The target is the C-terminal domain-containing protein of mannose-6-phosphate isomerase type II from the Parcubacteria group: MEHEIKKETRPWGEFVQYVFNEKCTVKIITVKKGEELSLQSHENRDELWVAIDNDLKVELDGREIFPKREDIVFIPRKSKHRLSAPNKKGRILEVSFGDFDEKDEIRYEDKYGRK

The starting binder is a nanobody, numbered sequentially rather than by an antibody scheme: QVQLQESGGGLVQAGGSLTLSCAVSGLSISFLTMGWFRQAPGKEREFVAAIIGIDGDTYYTDSVKGRFTISRDNAKNTVFLQMNSLKPEDTAVYYCAADLLSRKEPDTDKDEYDYWGQGTQVTVSS

The predicted pose of the binder on its target:
């Protein structure tokens, strides 16, 4: 399964194509200042995260990443990951490739006590 | 699991050329920043070149600019390093690396890359 980002220039400007004719689920996730999602993994899907705002923190398999607007973080299946907004409310565009199944989530840590 | 496998290394005379390949399995390279690093004996692993997943832009360390070209073939999930006008100081083990973060300017710090190949030896004789 090969996915490809495509950037094209036109006389009027340019576009970046993140997905082309593939099944996926697309969300914008907004994280409030000082809040975080659960630390989690998914067995059967990969995700692409496109930063909309600068002030997000991504934990990915023990690495801490602070993406800038328009940076991309690829989240491989089985990788432990968490999105947070330590200093300022922030948004990410999430592309989940293939069929999205909420049951395909393993939570390792959850600040809000969810199981 | 994810594997990066370099090939194309060997012995070449100064002024010669080599093409290195990095075949990737278990992970699509199309969204990633892919990089080449090298390590000469007794030295630290250093950045050589990167190709950015977002826009396909390329970056090079100063000592290889104009001589090396990084490219990729997303359909084959393979990254290449075309090395021309080789010099003895280019002698090193060359490593392919993958960064799950893709931004407009690549990380040049080896500790920022998530996956690594085993390396391929390039030896440039006088």
């Amino acid at each position: 399964m090969e996915h490809e980002i495509k950037k094209e220039t036109r006389p009027w400007g340019e576009f970046v194509q993140y997905v082309f004719n593939e099944k996926c689920t697309v969300k914008i996730i907004t994280v409030k200042k000082g809040e975080e999602l659960s630390l989690q993994s998914h067995e059967n899907r990969d995700e692409l995260w496109v930063a909309i705002d600068n002030d997000l923190k991504v934990e990915l398999d023990g690495r801490e990443i602070f993406p800038k607007r328009e940076d991309i973080v690829f989240i491989p299946r089985k990788s432990k990951h968490r999105l947070s907004a330590p200093n300022k409310k922030g948004r990410i565009l999430e592309v989940s490739f293939g069929d999205f199944d909420e049951k395909d989530e393993i939570r390792y840590e959850d600040k809000y006590g969810r199981k | 699991q994810v594997q990066l496998q370099e090939s194309g290394g060997g012995l070449v005379q100064a002024g010669g050329s080599l093409t290195l390949s990095c075949a990737v399995s278990g992970l699509s390279i199309s969204f990633l920043t892919m990089g080449w690093f090298r390590q000469a004996p007794g030295k630290e692993r250093e950045f050589v070149a990167a190709i950015i997943g977002i826009d396909g832009d390329t970056y090079y360390t100063d000592s290889v600019k104009g001589r090396f070209t990084i490219s990729r073939d997303n359909a084959k999930n393979t990254v290449f390093l075309q090395m021309n006008s080789l010099k003895p100081e280019d002698t090193a083990v060359y490593y392919c690396a993958a960064d799950l973060l893709s931004r407009k300017e690549p990380d040049t710090d080896k500790d920022e890359y998530d996956y690594w190949g085993q390396g391929t030896q390039v030896t440039v004789s006088s």

The site is largely β-strand. It includes a hydrophobic surface formed by the target's Ile5, Leu48, Leu60, Ile65, Ile72, Phe74, Pro76 and Phe97, along with the charged Lys7, Arg63 and Asp71. All structures and binding effects described here are computed, not measured. Mutations are always in the binder, and each variant is compared with the baseline, the best design so far.

The first variant, Gly53→Leu, alters a CDR2 residue that only grazes target Ile5. The mutant should bind about as avidly as the baseline, which stays. Leucine also just brushes Ile5, and new contacts from binder Ile54 to target Ile5 and Lys7 bring no evident benefit.

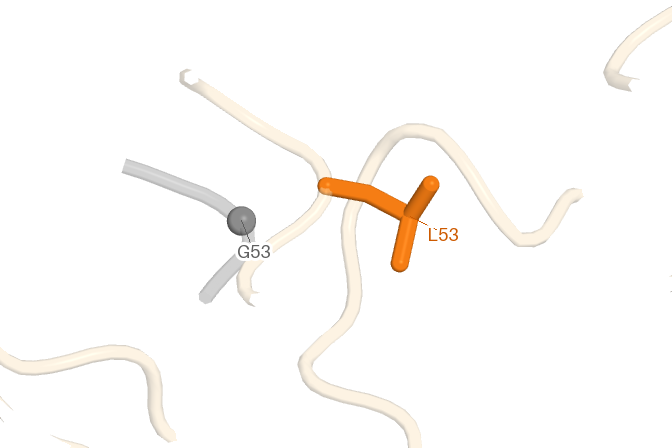
Gly53→Leu, with no target residue near enough to draw; close-ups show old side chains in gray, new ones in orange and target residues in blue. These views use one predicted model apiece and draw its polar contacts as dashes; the text goes by what most predictions agree on, which may be fewer bonds.

Arg103→Leu removes a CDR3 salt bridge with target Asp71 and a hydrogen bond to the Phe66 backbone. Carrying it, the binder is predicted to bind far worse, and it is set aside. No reliable pose emerges, perhaps because leucine offers Asp71 no polar partner.

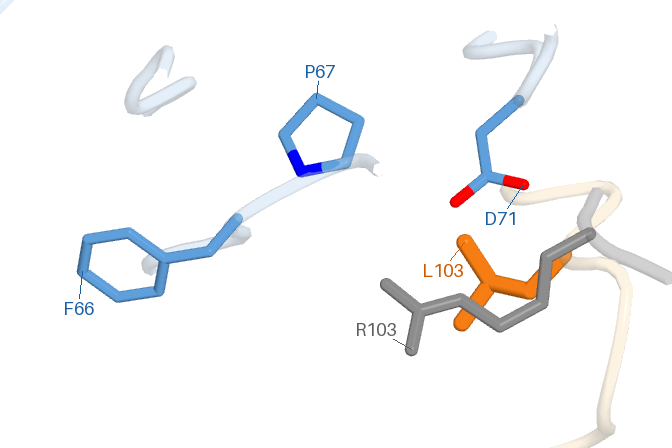
Arg103→Leu beside target Phe66, Pro67 and Asp71.

Gly53→Pro and Arg103→Ser revisit both positions, near target Ile5 and Asp71 respectively. This binder is computed to bind more strongly and becomes the baseline. Ser103 hydrogen-bonds to Asp71, Pro53 lightly touches Ile5 and Ile72, and binder Ser102 now packs against Ile72. A small polar residue seems sufficient at 103, while proline may stiffen CDR2, but their contributions cannot be separated.

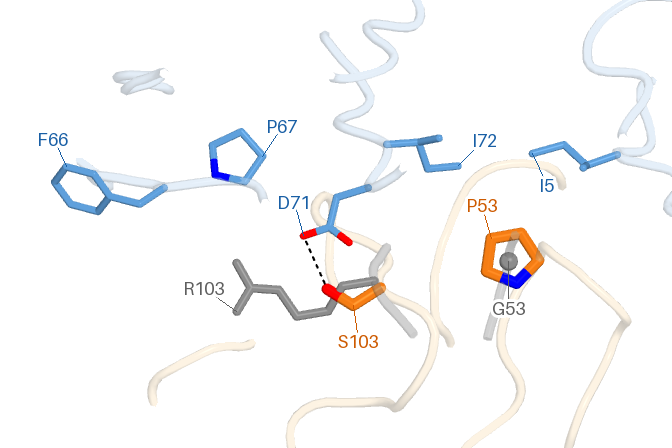
Arg103→Ser and Gly53→Pro with target Ile5, Asp71 and Ile72.

Next come Ser28→Pro, Phe31→Tyr and Asp55→Gly. Ser28 now has no steady contact, Phe31 lies against target His3, Ile5, Leu48, Phe74 and Phe97, and Asp55 pairs with Lys7. Introducing all three raises the predicted affinity, and they are carried forward. Pro28 packs on target Phe74, while Tyr31 keeps the ring's contacts and adds a hydrogen bond to the Tyr18 backbone. Pro53 also settles against Ile72. Together these gains may outweigh the lost salt bridge.

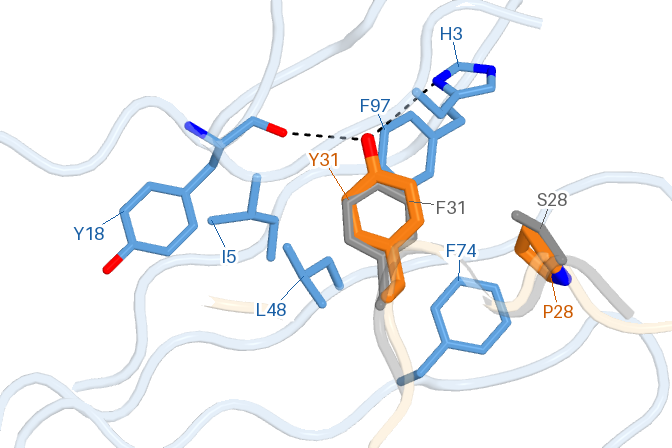
Phe31→Tyr and Ser28→Pro with target Ile5, Tyr18, Leu48, Phe74 and Phe97.

Glu112→Gln neutralizes a residue that meets target Arg63 through a salt bridge and a backbone hydrogen bond. The variant probably binds about as strongly, and is not retained. Only the hydrogen bond survives, so this charge appears dispensable, possibly because other binder carboxylates surround Arg63.

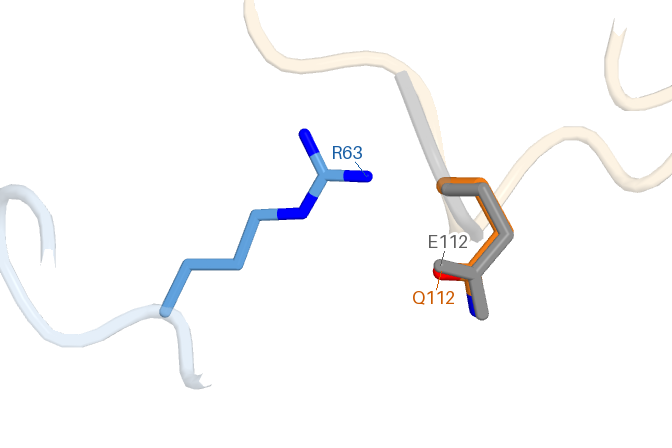
Glu112→Gln beside target Arg63.

Leu32→Arg, Gly55→Leu and Ser102→Ala replace, respectively, a contact with target Phe74, a light touch on Ile5 and Lys7, and a residue that packs and backbone-bonds with Ile72. Introduced into the baseline, they produce a large predicted loss in binding and are dropped. No dependable pose remains to interpret, although charge beside Phe74 is a plausible liability.

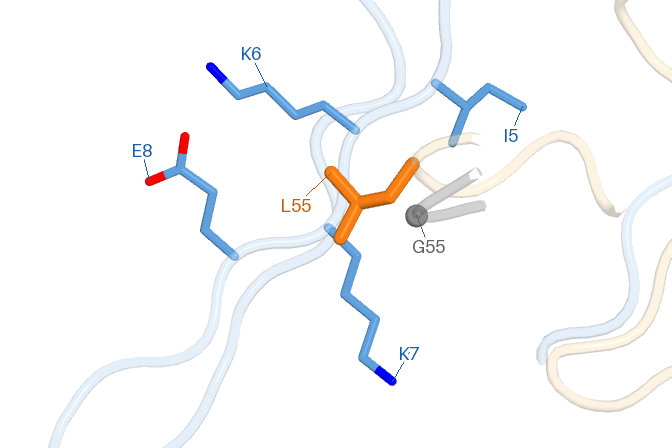
Gly55→Leu near target Ile5, Lys6, Lys7 and Glu8.

Leu27→Ser and Pro53→Val change residues resting on target Phe74 and Pro76, and on Ile72, respectively. The double mutant should bind far less avidly, so the baseline stands. Ser27 reaches only Phe74, Val53 shifts to Ile5, and binder Ile54 and Ser102 lose their packing on Ile5 and Ile72. Thinner hydrophobic coverage at either place could be responsible.

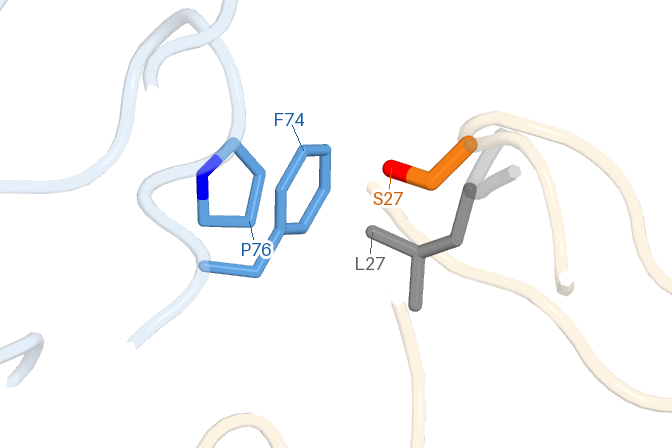
Leu27→Ser beside target Phe74 and Pro76.

Leu32→Tyr, Leu100→Tyr and Ser103→Arg follow. Both leucines touch target Phe74, with Leu100 also bonding to its backbone and packing on Leu60 and Pro76; Ser103 bonds to Asp71. Carrying these, the binder is expected to bind much worse and is discarded. Tyr32 keeps Phe74, but Tyr100 leaves Phe74 and Pro76, lying against Leu60 and Ile65. Arg103 regains its salt bridge but nears the like-charged target Lys68. Binder Leu27 also loses its contacts, suggesting that added bulk disturbs the fit.

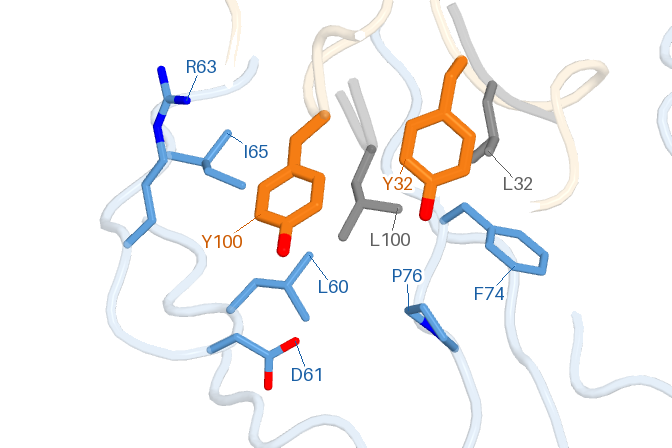
Leu100→Tyr and Leu32→Tyr with target Leu60, Ile65, Phe74 and Pro76.

Pro28→Phe and Leu100→Val alter two residues that pack on target Phe74. This binder is modelled to bind more weakly and is not kept. Phe28 contacts target His3 instead, and the shorter Val100 holds Leu60 and Phe74 but misses Pro76. Either loss could loosen the grip on this surface.

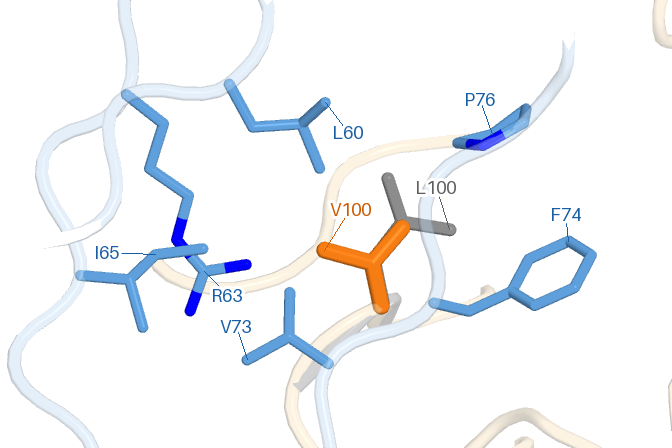
Leu100→Val near target Leu60, Phe74 and Pro76.

Pro53→Met acts alone on the proline lying against target Ile72. Introducing it sharply lowers the predicted affinity, so proline stays. Methionine reaches both Ile5 and Ile72, yet binder Ser102 no longer packs on Ile72. Proline's compact, rigid ring may matter more than extra reach.

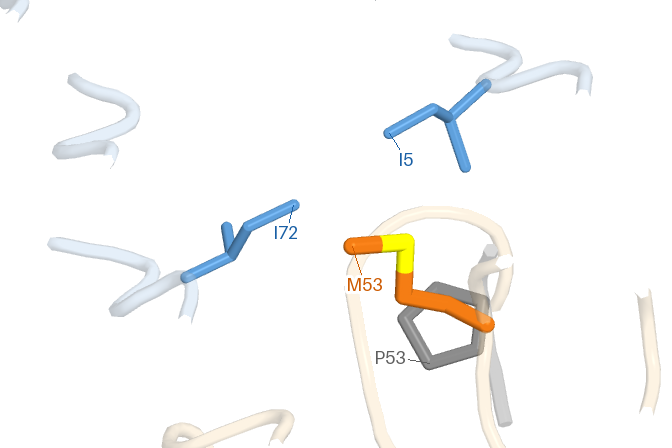
Pro53→Met with target Ile5 and Ile72.

Asp114→Asn removes a carboxylate paired with target Arg63. The variant probably binds about as strongly, leaving the baseline unchanged. Asn114 scarcely meets Arg63, and binder Asp99 and Glu112 lose their bridges too. New backbone hydrogen bonds to Arg63 from binder Asp111 and Tyr113 may compensate.

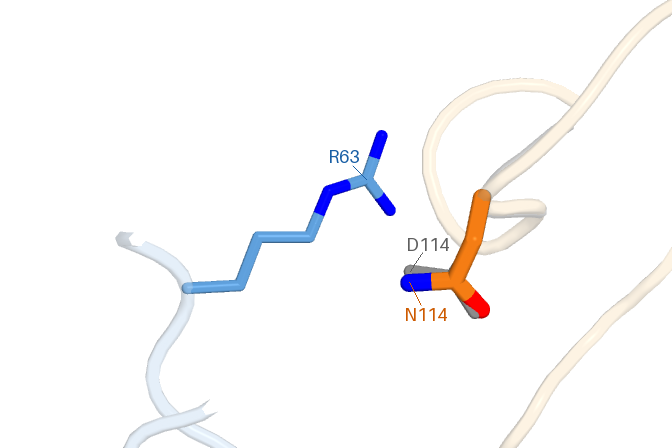
Asp114→Asn beside target Arg63.

Leu100→Ala is then combined with Asp114→Asn, trimming the side chain that spans target Leu60, Phe74 and Pro76 and again neutralizing a partner of Arg63. Introduced into the baseline, the pair produces a computed loss in binding and is dropped. Ala100 retains only the backbone bond to Phe74. Since Asp114→Asn alone changes little, the missing leucine packing is the likelier cause.

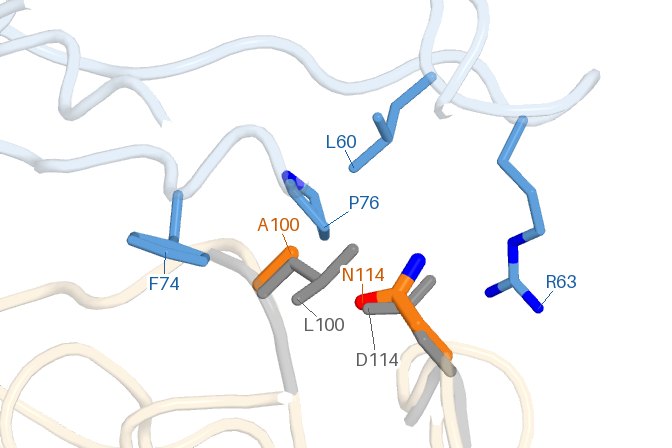
Leu100→Ala and Asp114→Asn with target Leu60, Arg63, Phe74 and Pro76.

Ser30→Ala and Pro53→Leu replace a hydrogen-bond donor to the target's His3 backbone and the proline on Ile72. The mutant should bind less avidly and is not adopted. Ala30 cannot make the bond, and although Leu53 touches Ile5 and Ile72, binder Ser102 again loses its packing. Leucine was tolerated in place of glycine, but may lack whatever proline contributes.

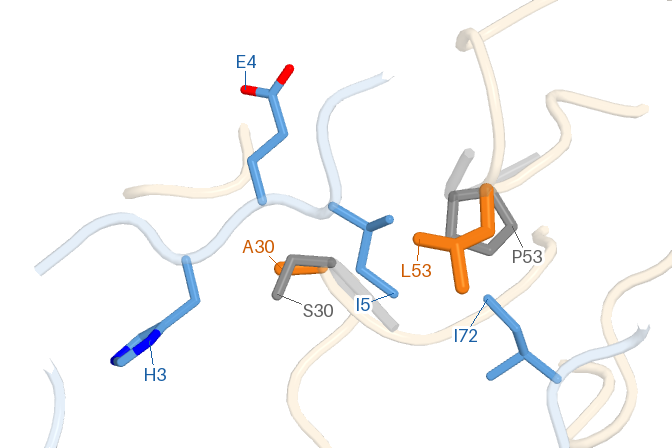
Ser30→Ala and Pro53→Leu with target His3, Glu4, Ile5 and Ile72.

Asp107→Ser changes a CDR3 residue that initially paired with target Arg63 but has no steady contact in the baseline. Carrying it, the binder is predicted to bind better and becomes the new baseline. Serine makes no lasting contact either, so the contacts do not explain the gain.

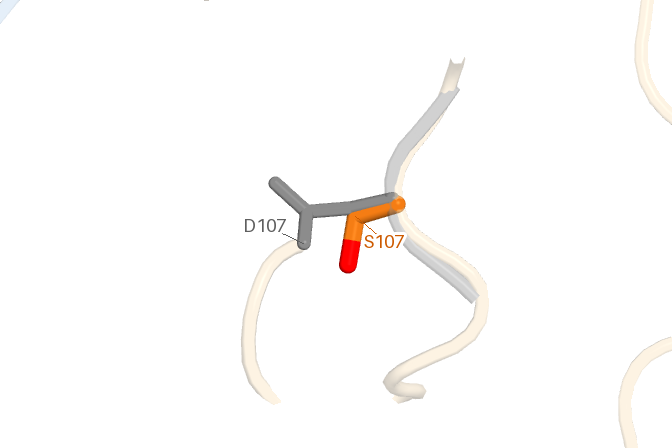
Asp107→Ser, with no target residue near enough to draw.

Ser30→Tyr, Leu100→Ile and Leu101→Ala affect the hydrogen bond to target His3, the packing on Leu60, Phe74 and Pro76, and the contacts with Ile65 and Asp71, respectively. This binder is computed to bind far more weakly and is set aside. Tyr30 touches His3 without the bond, Ile100 keeps its backbone bond but packs only on Leu60, and Ala101 retains only Ile65. New salt bridges to target Lys7 and Glu70 apparently cannot offset these losses.

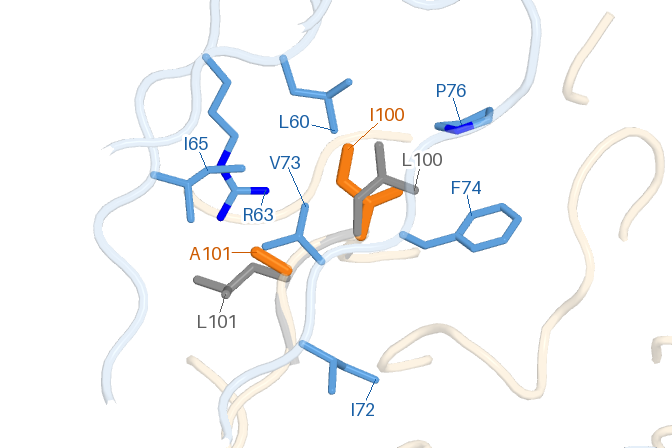
Leu100→Ile and Leu101→Ala with target Leu60, Ile65, Phe74 and Pro76.

Pro28→Ser, Tyr31→Met and Lys104→Thr replace the proline on target Phe74, the ring bonded to Tyr18, and a lysine grazing Asp71. Introducing them greatly lowers the predicted affinity, and the baseline holds. Ser28 has no steady contact, Met31 keeps the hydrophobic neighbours but lacks the hydrogen bond, and Thr104 still only grazes Asp71. The CDR1 changes are the likelier causes, though neither is isolated.

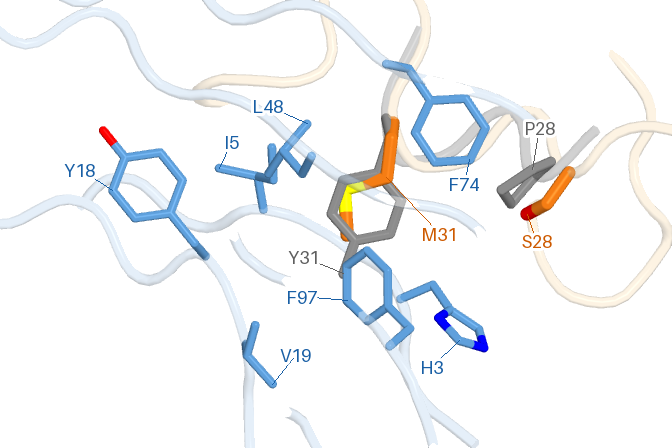
Tyr31→Met and Pro28→Ser with target Ile5, Tyr18, Leu48, Phe74 and Phe97.

Asp111→Gly and Asp114→Asn remove one carboxylate with no steady contact and another paired with target Arg63. The variant probably binds about as strongly and is not retained. The salt bridges to Arg63 again give way to backbone hydrogen bonds, here from binder Gly111 and Tyr113, suggesting that either arrangement serves.

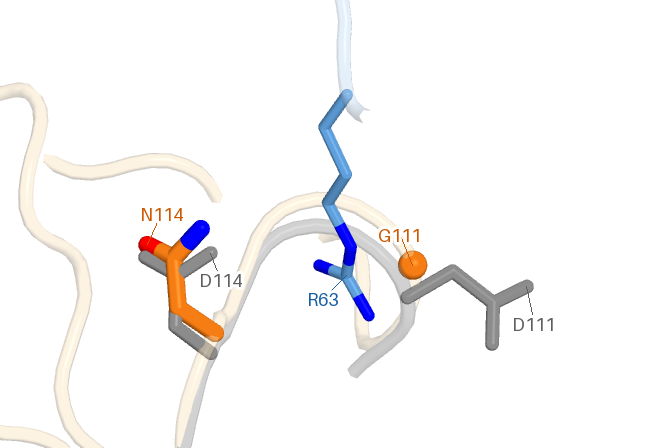
Asp114→Asn and Asp111→Gly near target Arg63.

The best design carries Ser28→Pro, Phe31→Tyr, Gly53→Pro, Asp55→Gly, Arg103→Ser and Asp107→Ser. Its interface is modelled with confidence, and it is predicted to bind far better than the start: QVQLQESGGGLVQAGGSLTLSCAVSGLPISYLTMGWFRQAPGKEREFVAAIIPIGGDTYYTDSVKGRFTISRDNAKNTVFLQMNSLKPEDTAVYYCAADLLSSKEPSTDKDEYDYWGQGTQVTVSS

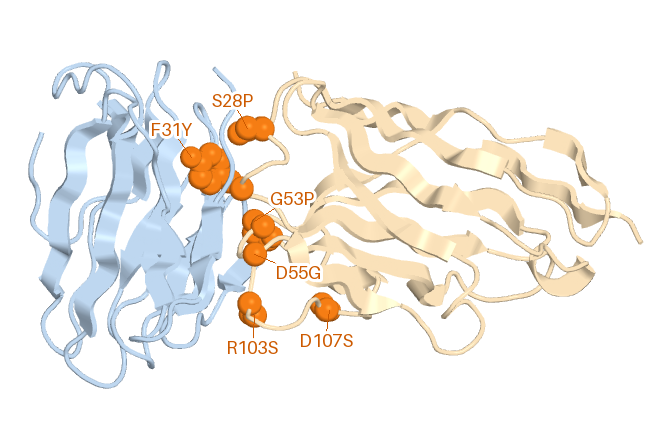
The final complex, with the target in pale blue, the binder in pale orange and side chains that differ from the start as orange spheres.

For this target, the predictions favor close hydrophobic coverage of Phe74 and its neighbours by binder Leu27, Pro28, Leu32 and Leu100. Leucine fits position 100 best; every variant with a smaller, β-branched or aromatic residue there fares worse, though always alongside other mutations. They also favor tyrosine at 31, combining packing with a bond to the target's Tyr18 backbone, and proline at 53 against target Ile72. Binder Leu100 and Ser102 supply backbone bonds to target Phe74 and Ile72, while small polar side chains suit position 30 beside His3 and position 103 beside Asp71. Serine is preferred to aspartate at 107 for unclear reasons, and individual salt bridges to Arg63 appear negotiable. The changes to avoid are leucine at 103, a long flexible replacement for Pro53, and combinations that thin or crowd the packing around Phe74.